The target was a predicted Fe-Mo cluster-binding protein of the NifX family, from Bacillota, and the sequence used may represent just one of its domains. The binder, an antibody Fv, was placed against a site made up of a strand, nearby helices and the C-terminal tail.

Target sequence: MRVGFASTDGIVINEHFGHAKYWEIYDIGTELSLVETRMVRAGCNCHDPSLFEEMLNVLSDCKALFVSKIGKEAAQFVAQKGIRIFEAAGDIEEIGRVIIEQEILDEVT

Starting Fv: VH: QVQLVQSGAEVKKPGASVKVSCKASGYTFKFHYINWVRQAPGQGLEWMGLIDVGFEITNYAQKLQGRVTMTTDTSTSTAYMELRSLRSDDTAVYYCARGNLYTLGAYWGQGTLVTVSS VL: DIQMTQSPSSLSASVGDRVTITCKASQNINSYLGWYQQKPGKAPKRLIYSASKLSSGVPSRFSGSGSGTEFTLTISNLQPEDFATYYCQQSYSYPYTFGQGTKLEIK

Structure prediction before any mutation:
Amino acid sequence: MRVGFASTDGIVINEHFGHAKYWEIYDIGTELSLVETRMVRAGCNCHDPSLFEEMLNVLSDCKALFVSKIGKEAAQFVAQKGIRIFEAAGDIEEIGRVIIEQEILDEVT
Amino acid sequence: QVQLVQSGAEVKKPGASVKVSCKASGYTFKFHYINWVRQAPGQGLEWMGLIDVGFEITNYAQKLQGRVTMTTDTSTSTAYMELRSLRSDDTAVYYCARGNLYTLGAYWGQGTLVTVSS
Amino acid sequence: DIQMTQSPSSLSASVGDRVTITCKASQNINSYLGWYQQKPGKAPKRLIYSASKLSSGVPSRFSGSGSGTEFTLTISNLQPEDFATYYCQQSYSYPYTFGQGTKLEIK
Repeated sequence: MRVGFASTDGIVINEHFGHAKYWEIYDIGTELSLVETRMVRAGCNCHDPSLFEEMLNVLSDCKALFVSKIGKEAAQFVAQKGIRIFEAAGDIEEIGRVIIEQEILDEVT
Repeated sequence: QVQLVQSGAEVKKPGASVKVSCKASGYTFKFHYINWVRQAPGQGLEWMGLIDVGFEITNYAQKLQGRVTMTTDTSTSTAYMELRSLRSDDTAVYYCARGNLYTLGAYWGQGTLVTVSS
Repeated sequence: DIQMTQSPSSLSASVGDRVTITCKASQNINSYLGWYQQKPGKAPKRLIYSASKLSSGVPSRFSGSGSGTEFTLTISNLQPEDFATYYCQQSYSYPYTFGQGTKLEIK
């Protein structure tokens, strides 16, 4: 299962969906494994549907995304593309443990 | 220990409303979905809808659209299902279940009997 | 809406038997299928998710198979506690739908 975390420092989830330029890409199984950092062209306008489409194309292999903030309409748009979106803050490692322990992404995939 | 504890049985007249509560514990409430499922006496299971707790994004069965409202209170880890304009064929046991996008859920509340009679 | 059709509607078997219950979807649901057991007066219990994955704490005599439109629940070495009604349920698209149920009676 592949997951993206919006982060400016690679340690904490700290970016709004519409402003997130850097994404920490992890594979989740029995543990959390870093794959790479990806860069997307992020604008300061989280209402632009064409920007959402471009970002989601870069992140298309991710089944879930974690951001510090996203508007409800944008969250619905992401969900309609088959990607689960979460608002979370804090350490990527701590959130990763919650994902595994609570089977949040445990799944049909 | 994941638990879902529902409010008690209710008796209602046609045209009234009912609001069933489902208090969750033992997990991160906002990261999961809550499904609502009902079962009329002697009949099968009927999915009513779900709520993405973190965003309060809902999806209702079309036959219930306009009569049902699903909400949450994250400060008390409680989900609510309100069914309005009750009819006698709304008599059923109402269940909440913790799910995700892909599965309805392994954890169920104990059920709430709602009886609608004149 | 995706219709889920179970067969048989009811079934009688003896302790130790192997039984199968079939569920057909009206369109492709990939593997987005669950199996639920319900005893009188109790909430449903999930047995199988993702068509074939056994839920935690469920005995290994329960197994699921299939994909697409046709699915099977198999109970091997039937036990007295397996007397219940069984439902399949698709989670491929809204509205989520259940089969009509299969009542399993122990002889």

Numbering runs sequentially along each chain and follows no antibody scheme. All structures were computed, and the effect of each substitution was judged from the predicted interface, with nothing measured.

At the start, heavy-chain F31 lay against target F86, A88, V98 and I104, while heavy-chain T28 and H32 hydrogen-bonded to target Q102. Heavy-chain F55 and I57 covered the region around target I70, K72 and A75. Heavy-chain Y102 and light-chain Y32 reached the tail. Each round was built on the baseline, the best design up to that point.

## Round 1: heavy-chain L101P

Heavy-chain L101P, in CDR-H3, was predicted to stabilize the complex and became the baseline. The leucine had only grazed target R84, whereas the proline packed against it. Heavy-chain Y102 also settled onto that arginine, and heavy-chain N100 and T103 gained hydrogen bonds to target E107. Heavy-chain Y33 lost its contact with target R84, as did light-chain Y32 with target V108.

Proline restricts the backbone, so it may have held the loop in a shape that presented its neighbours well to the target.

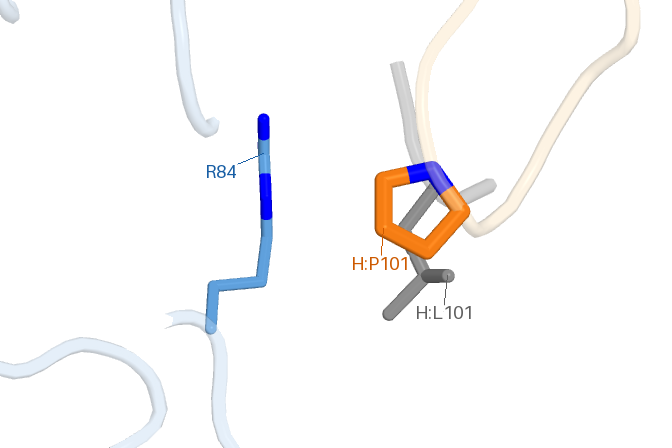
Heavy-chain L101P beside target R84, with the old side chain in gray, the new one in orange and target residues in blue. Here and below, any dashes link polar atoms that lie close in one sampled model; the text follows the consensus of the predictions, so the two can differ.

## Round 2: heavy-chain H32Y

With heavy-chain H32Y, in CDR-H1, the complex was predicted to gain stability, and the substitution was carried forward. In the baseline, the histidine made only marginal contact with target Q102 and I104. Tyrosine packed against target I104 and hydrogen-bonded to the backbone of target Q102. Its larger, less polar ring plausibly suited the isoleucine better, although this round could not separate the packing from the hydrogen bond.

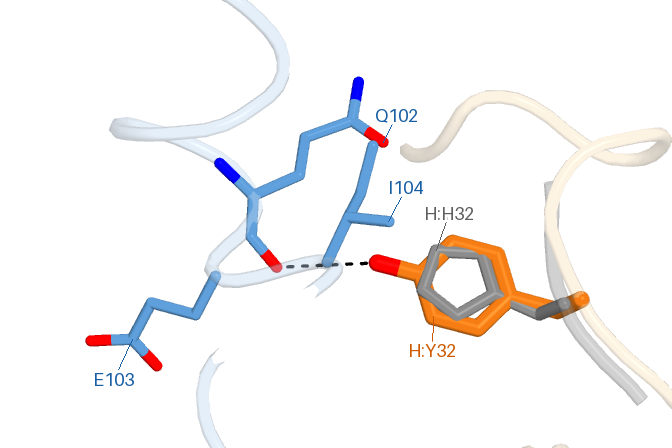
Heavy-chain H32Y with target Q102, E103 and I104.

## Round 3: heavy-chain Y102S

The CDR-H3 substitution heavy-chain Y102S was predicted to destabilize the complex and was not kept. Tyrosine had rested on target R84, E107 and V108, but serine merely brushed the tail. Target E107 also lost its hydrogen bond from heavy-chain N100 and its packing with heavy-chain T103. An aromatic ring offers a broad face to the aliphatic parts of charged side chains, and serine was probably too small to replace it.

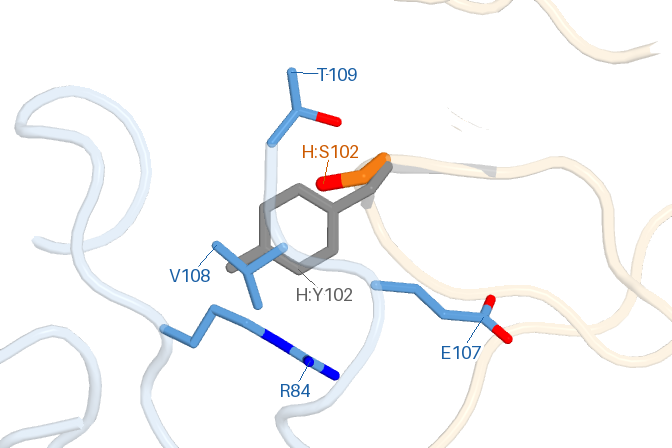
Heavy-chain Y102S with target R84, E107, V108 and T109.

## Round 4: heavy-chain P101K

Heavy-chain P101K was predicted to destabilize the complex severely, so proline stayed. The packing against target R84 gave way to a hydrogen bond between the lysine and the backbone of target A79. That bond was apparently poor compensation for a looser loop. A positive charge near the arginine may have added to the cost.

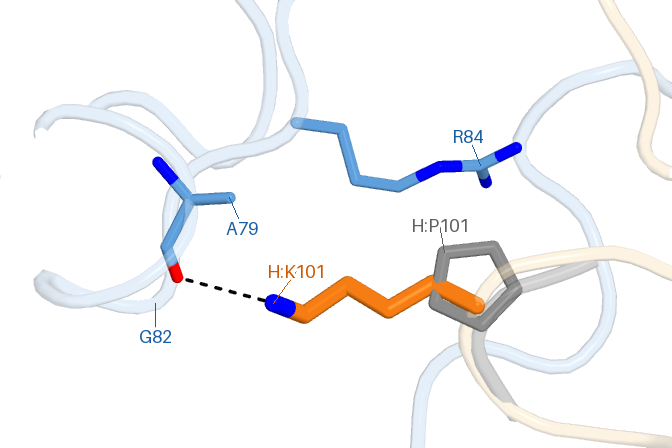
Heavy-chain P101K with target A79, G82 and R84.

## Round 5: heavy-chain Y102N

Substituting asparagine, heavy-chain Y102N, gave a predicted loss of stability and left the baseline unchanged. Where tyrosine had spanned target R84, E107 and V108, asparagine found no lasting contact. Heavy-chain N100 switched its hydrogen bond from target E107 to R84, and the backbone of heavy-chain F31 also bonded to that arginine. Packing was lost between heavy-chain T103 and target E107, and between light-chain Y32 and target T109. As with serine, removing the ring seemed to loosen the hold on the tail.

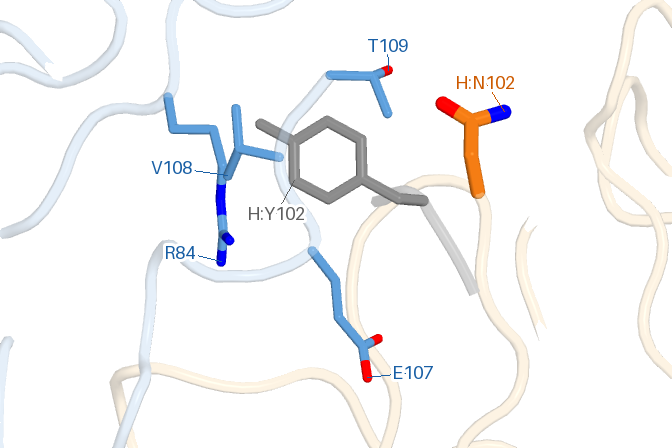
Heavy-chain Y102N with target R84, E107, V108 and T109.

## Round 6: light-chain S55D

Light-chain S55D, in CDR-L2, left the predicted stability essentially unchanged and was not adopted. The serine had no persistent contact with the target. Aspartate brought a negative charge near target E107, which might have been repulsive, but perhaps the position was peripheral enough for this to matter little.

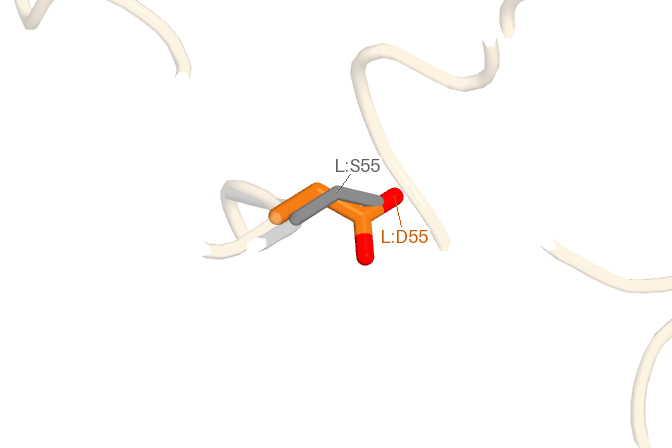
Light-chain S55D, with no target residue near enough to be drawn.

## Round 7: heavy-chain F31V

For heavy-chain F31V, in CDR-H1, the prediction was a strongly destabilized complex, and phenylalanine was retained. Its ring had sat against target F86, A88 and I104. With valine, the Fv could not be placed reliably, so no new contacts could be read. Valine is also hydrophobic, which suggests that this patch needed the reach and flat surface of the ring as well.

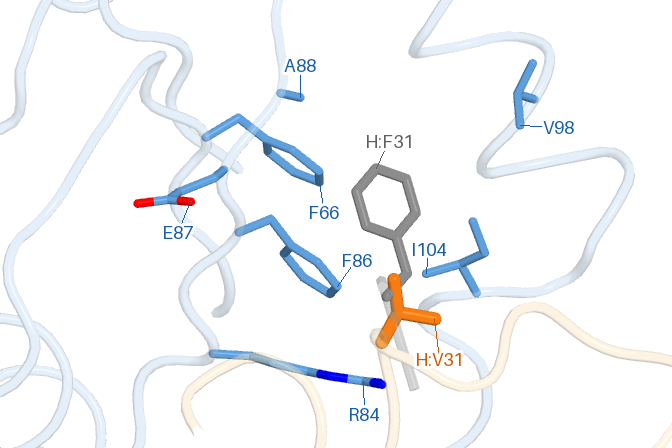
Heavy-chain F31V with surrounding target residues, including F86, A88, V98 and I104.

## Round 8: heavy-chain I57T

In CDR-H2, heavy-chain I57T was predicted to destabilize the complex and was discarded. Isoleucine had packed along target K72 and Q76, while threonine held no stable contact. The backbone hydrogen bond from heavy-chain E56 to target K72 disappeared too. Lysine and glutamine have polar tips but nonpolar stems, and those stems probably favored the longer, more hydrophobic isoleucine.

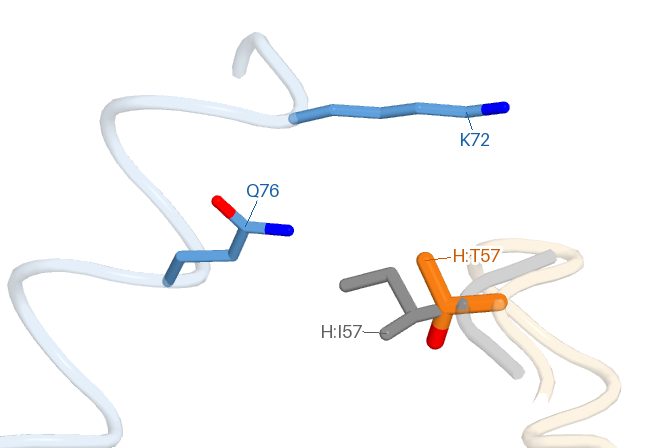
Heavy-chain I57T with target K72 and Q76.

## Round 9: heavy-chain T28G

Heavy-chain T28G, in CDR-H1, brought a large predicted destabilization and was set aside. Threonine had hydrogen-bonded to target Q102 through both backbone and side chain, and glycine kept only the backbone bond. Heavy-chain K30 lost its hydrogen bond to the backbone of target E87, heavy-chain F31 came off target A88, and light-chain Y32 came off target T109. This spread of losses suggested that the threonine helped position the loop.

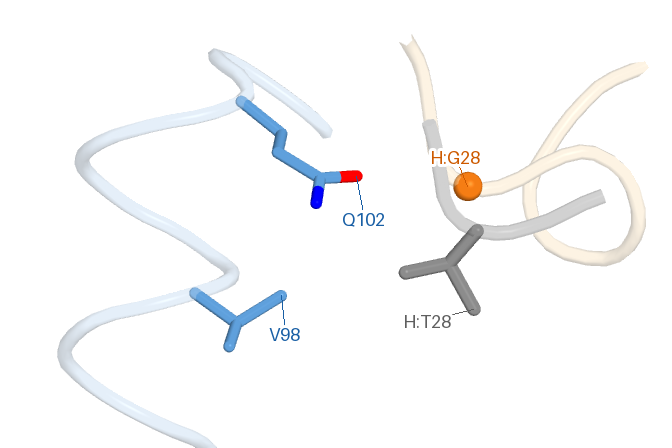
Heavy-chain T28G with target V98 and Q102.

## Round 10: heavy-chain Y27Q

The neighbouring substitution, heavy-chain Y27Q, was predicted to destabilize the complex greatly, and the baseline stood. Tyrosine had scarcely touched target Q102, yet the glutamine variant yielded no trustworthy binding pose. Direct contacts did not explain this. An aromatic residue here often supports the fold of CDR-H1, so the effect may have arisen within the antibody.

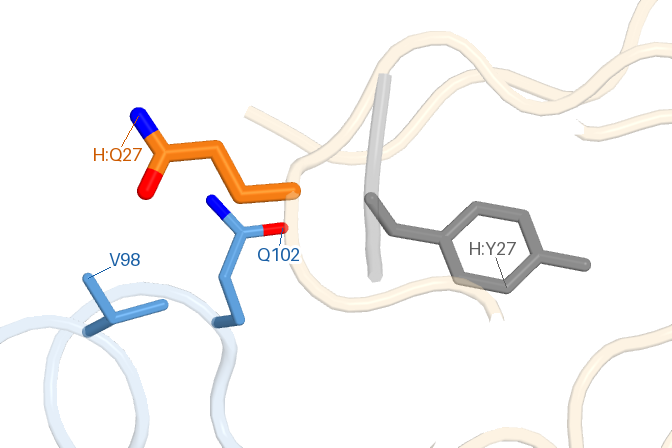
Heavy-chain Y27Q with target V98 and Q102.

## Round 11: light-chain Y49K

A framework substitution, light-chain Y49K, was predicted to make the complex less stable and was dropped. Tyrosine had packed on target E107, whereas lysine formed a salt bridge with target D106. Meanwhile target E107 lost its salt bridge to light-chain R46 and its hydrogen bond to heavy-chain T103, and light-chain Y32 left target T109. Lysine matched the tail's charge, but the new pairing seemingly could not replace the network around the glutamate.

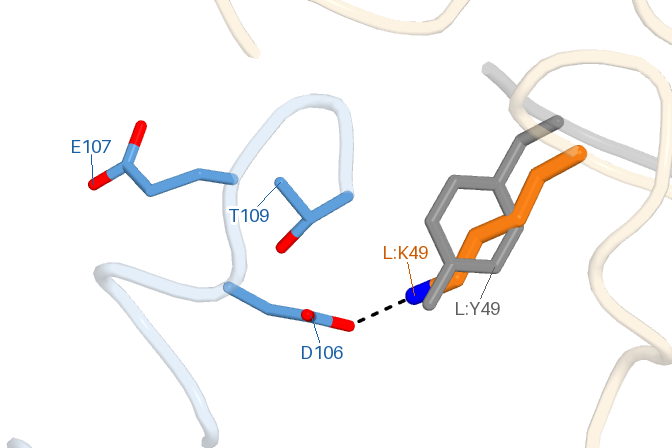
Light-chain Y49K with target D106, E107 and T109.

## Round 12: heavy-chain Y32F

Heavy-chain Y32F was predicted to stabilize the complex, making it the new baseline. Phenylalanine kept the packing on target I104 and gave up the hydrogen bond to the backbone of target Q102. The gain in round 2 therefore probably came from the ring. The contacts did not show why removing the hydroxyl helped, though a polar group can cost more to strip of water than its hydrogen bond returns.

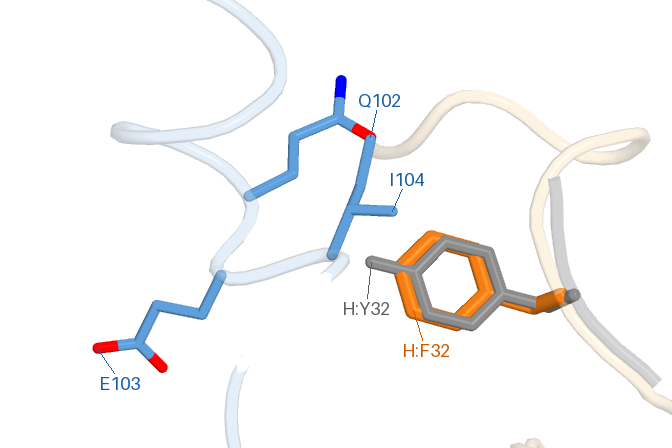
Heavy-chain Y32F with target Q102, E103 and I104.

## Round 13: heavy-chain T28K

With heavy-chain T28K, predicted stability fell sharply, and threonine remained. Lysine added packing on target V98 and preserved the backbone bond to target Q102, but lacked threonine's side-chain bond. Heavy-chain K30 again lost its link to the backbone of target E87. These losses were shared with glycine, pointing to a specific role for the threonine that extra length could not fill.

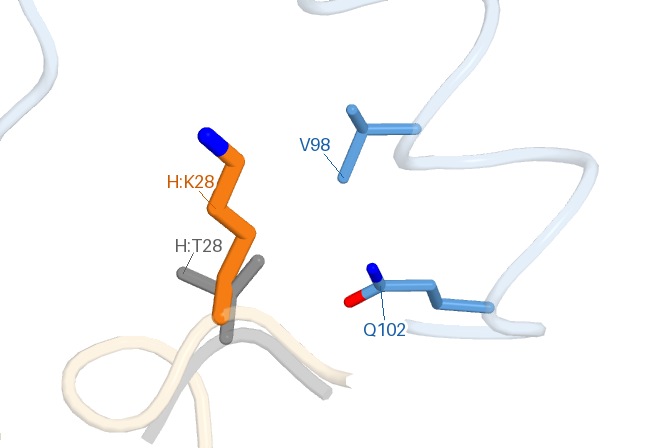
Heavy-chain T28K with target V98 and Q102.

## Round 14: heavy-chain P101E

Heavy-chain P101E was predicted to destabilize the complex by a wide margin and was rejected. Glutamate packed on target R84, as proline had, and added a salt bridge to it, so the contacts alone did not account for the result. Since leucine, lysine and glutamate all fared worse than proline, backbone shape was a likelier explanation than charge.

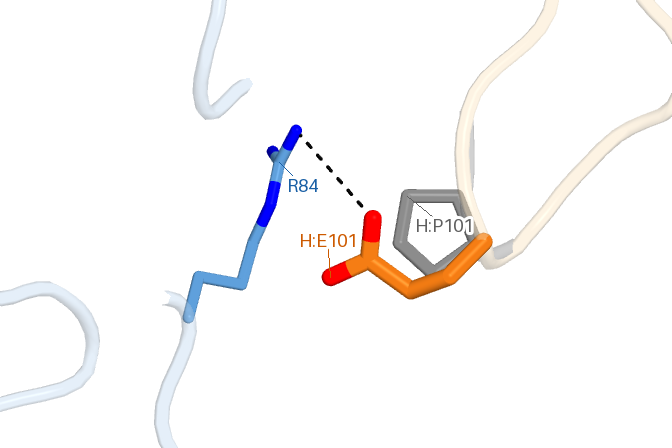
Heavy-chain P101E beside target R84.

## Round 15: heavy-chain T28H

Placing histidine in CDR-H1, heavy-chain T28H, was predicted to destabilize the complex and was not carried forward. Like lysine, it packed on target V98 and kept only the backbone bond to target Q102, and heavy-chain K30 let go of target E87. The penalty was milder than for glycine or lysine, for reasons the contacts did not reveal.

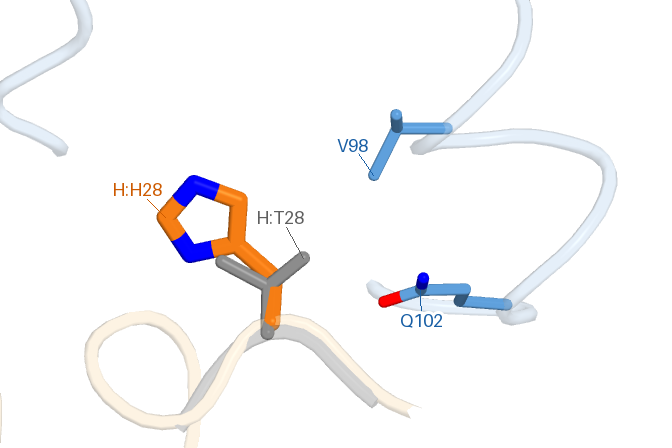
Heavy-chain T28H with target V98 and Q102.

## Round 16: heavy-chain F55H

Heavy-chain F55H, in CDR-H2, made no appreciable difference to predicted stability, so the baseline kept phenylalanine. That ring had packed on target I70, A75, I85 and E87. Histidine retained target A75 and I85 and hydrogen-bonded to the backbone of the latter. The polar gain may have roughly offset the reduced packing.

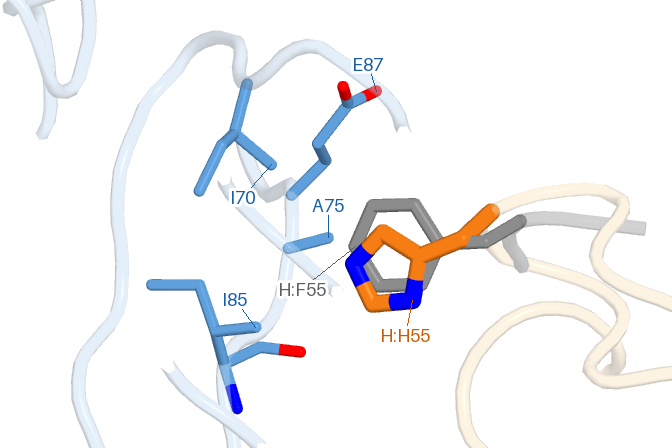
Heavy-chain F55H with target I70, A75, I85 and E87.

## The final design

The best design was the baseline from round 12, carrying heavy-chain L101P and H32F, the latter reached by way of tyrosine. Its interface was modelled with confidence, and the complex was predicted to be far more stable than at the start.

Final Fv: VH: QVQLVQSGAEVKKPGASVKVSCKASGYTFKFFYINWVRQAPGQGLEWMGLIDVGFEITNYAQKLQGRVTMTTDTSTSTAYMELRSLRSDDTAVYYCARGNPYTLGAYWGQGTLVTVSS VL: DIQMTQSPSSLSASVGDRVTITCKASQNINSYLGWYQQKPGKAPKRLIYSASKLSSGVPSRFSGSGSGTEFTLTISNLQPEDFATYYCQQSYSYPYTFGQGTKLEIK

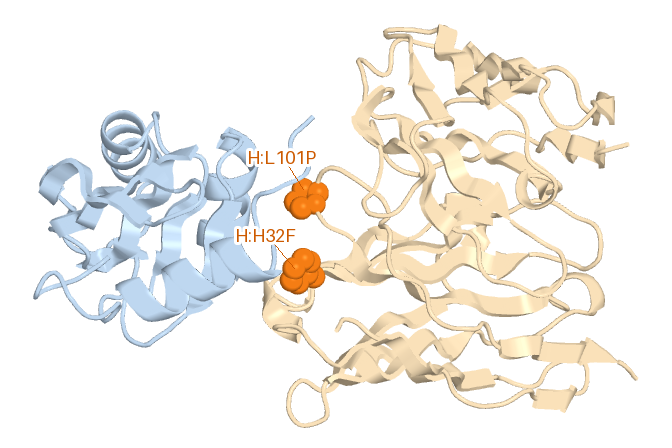
The whole final complex, with the target in pale blue, the binder in pale orange and side chains that differ from the start as orange spheres.

## What this target wants from a binder

On the hydrophobic patch around target F86, A88, V98 and I104, the predictions favored phenylalanine at heavy-chain positions 31 and 32. Beside it, they favored heavy-chain T28, whose small hydroxyl-bearing side chain bonded to target Q102, and heavy-chain Y27, probably as loop support. In CDR-H2, hydrophobic heavy-chain I57 suited target K72 and Q76, while heavy-chain position 55 accepted either phenylalanine or histidine.

At target R84 and the acidic tail, they favored rigid heavy-chain P101 followed by aromatic Y102. Target E107 was best left surrounded by heavy-chain N100 and T103 and light-chain R46 and Y49.

The predictions argued against replacing the contacting aromatics with small side chains, making heavy-chain position 57 smaller and polar, or trading proline or a packed ring for a salt bridge. A new hydrogen bond or charge pair was no guarantee of a more stable modelled complex when it came at the expense of packing or loop shape.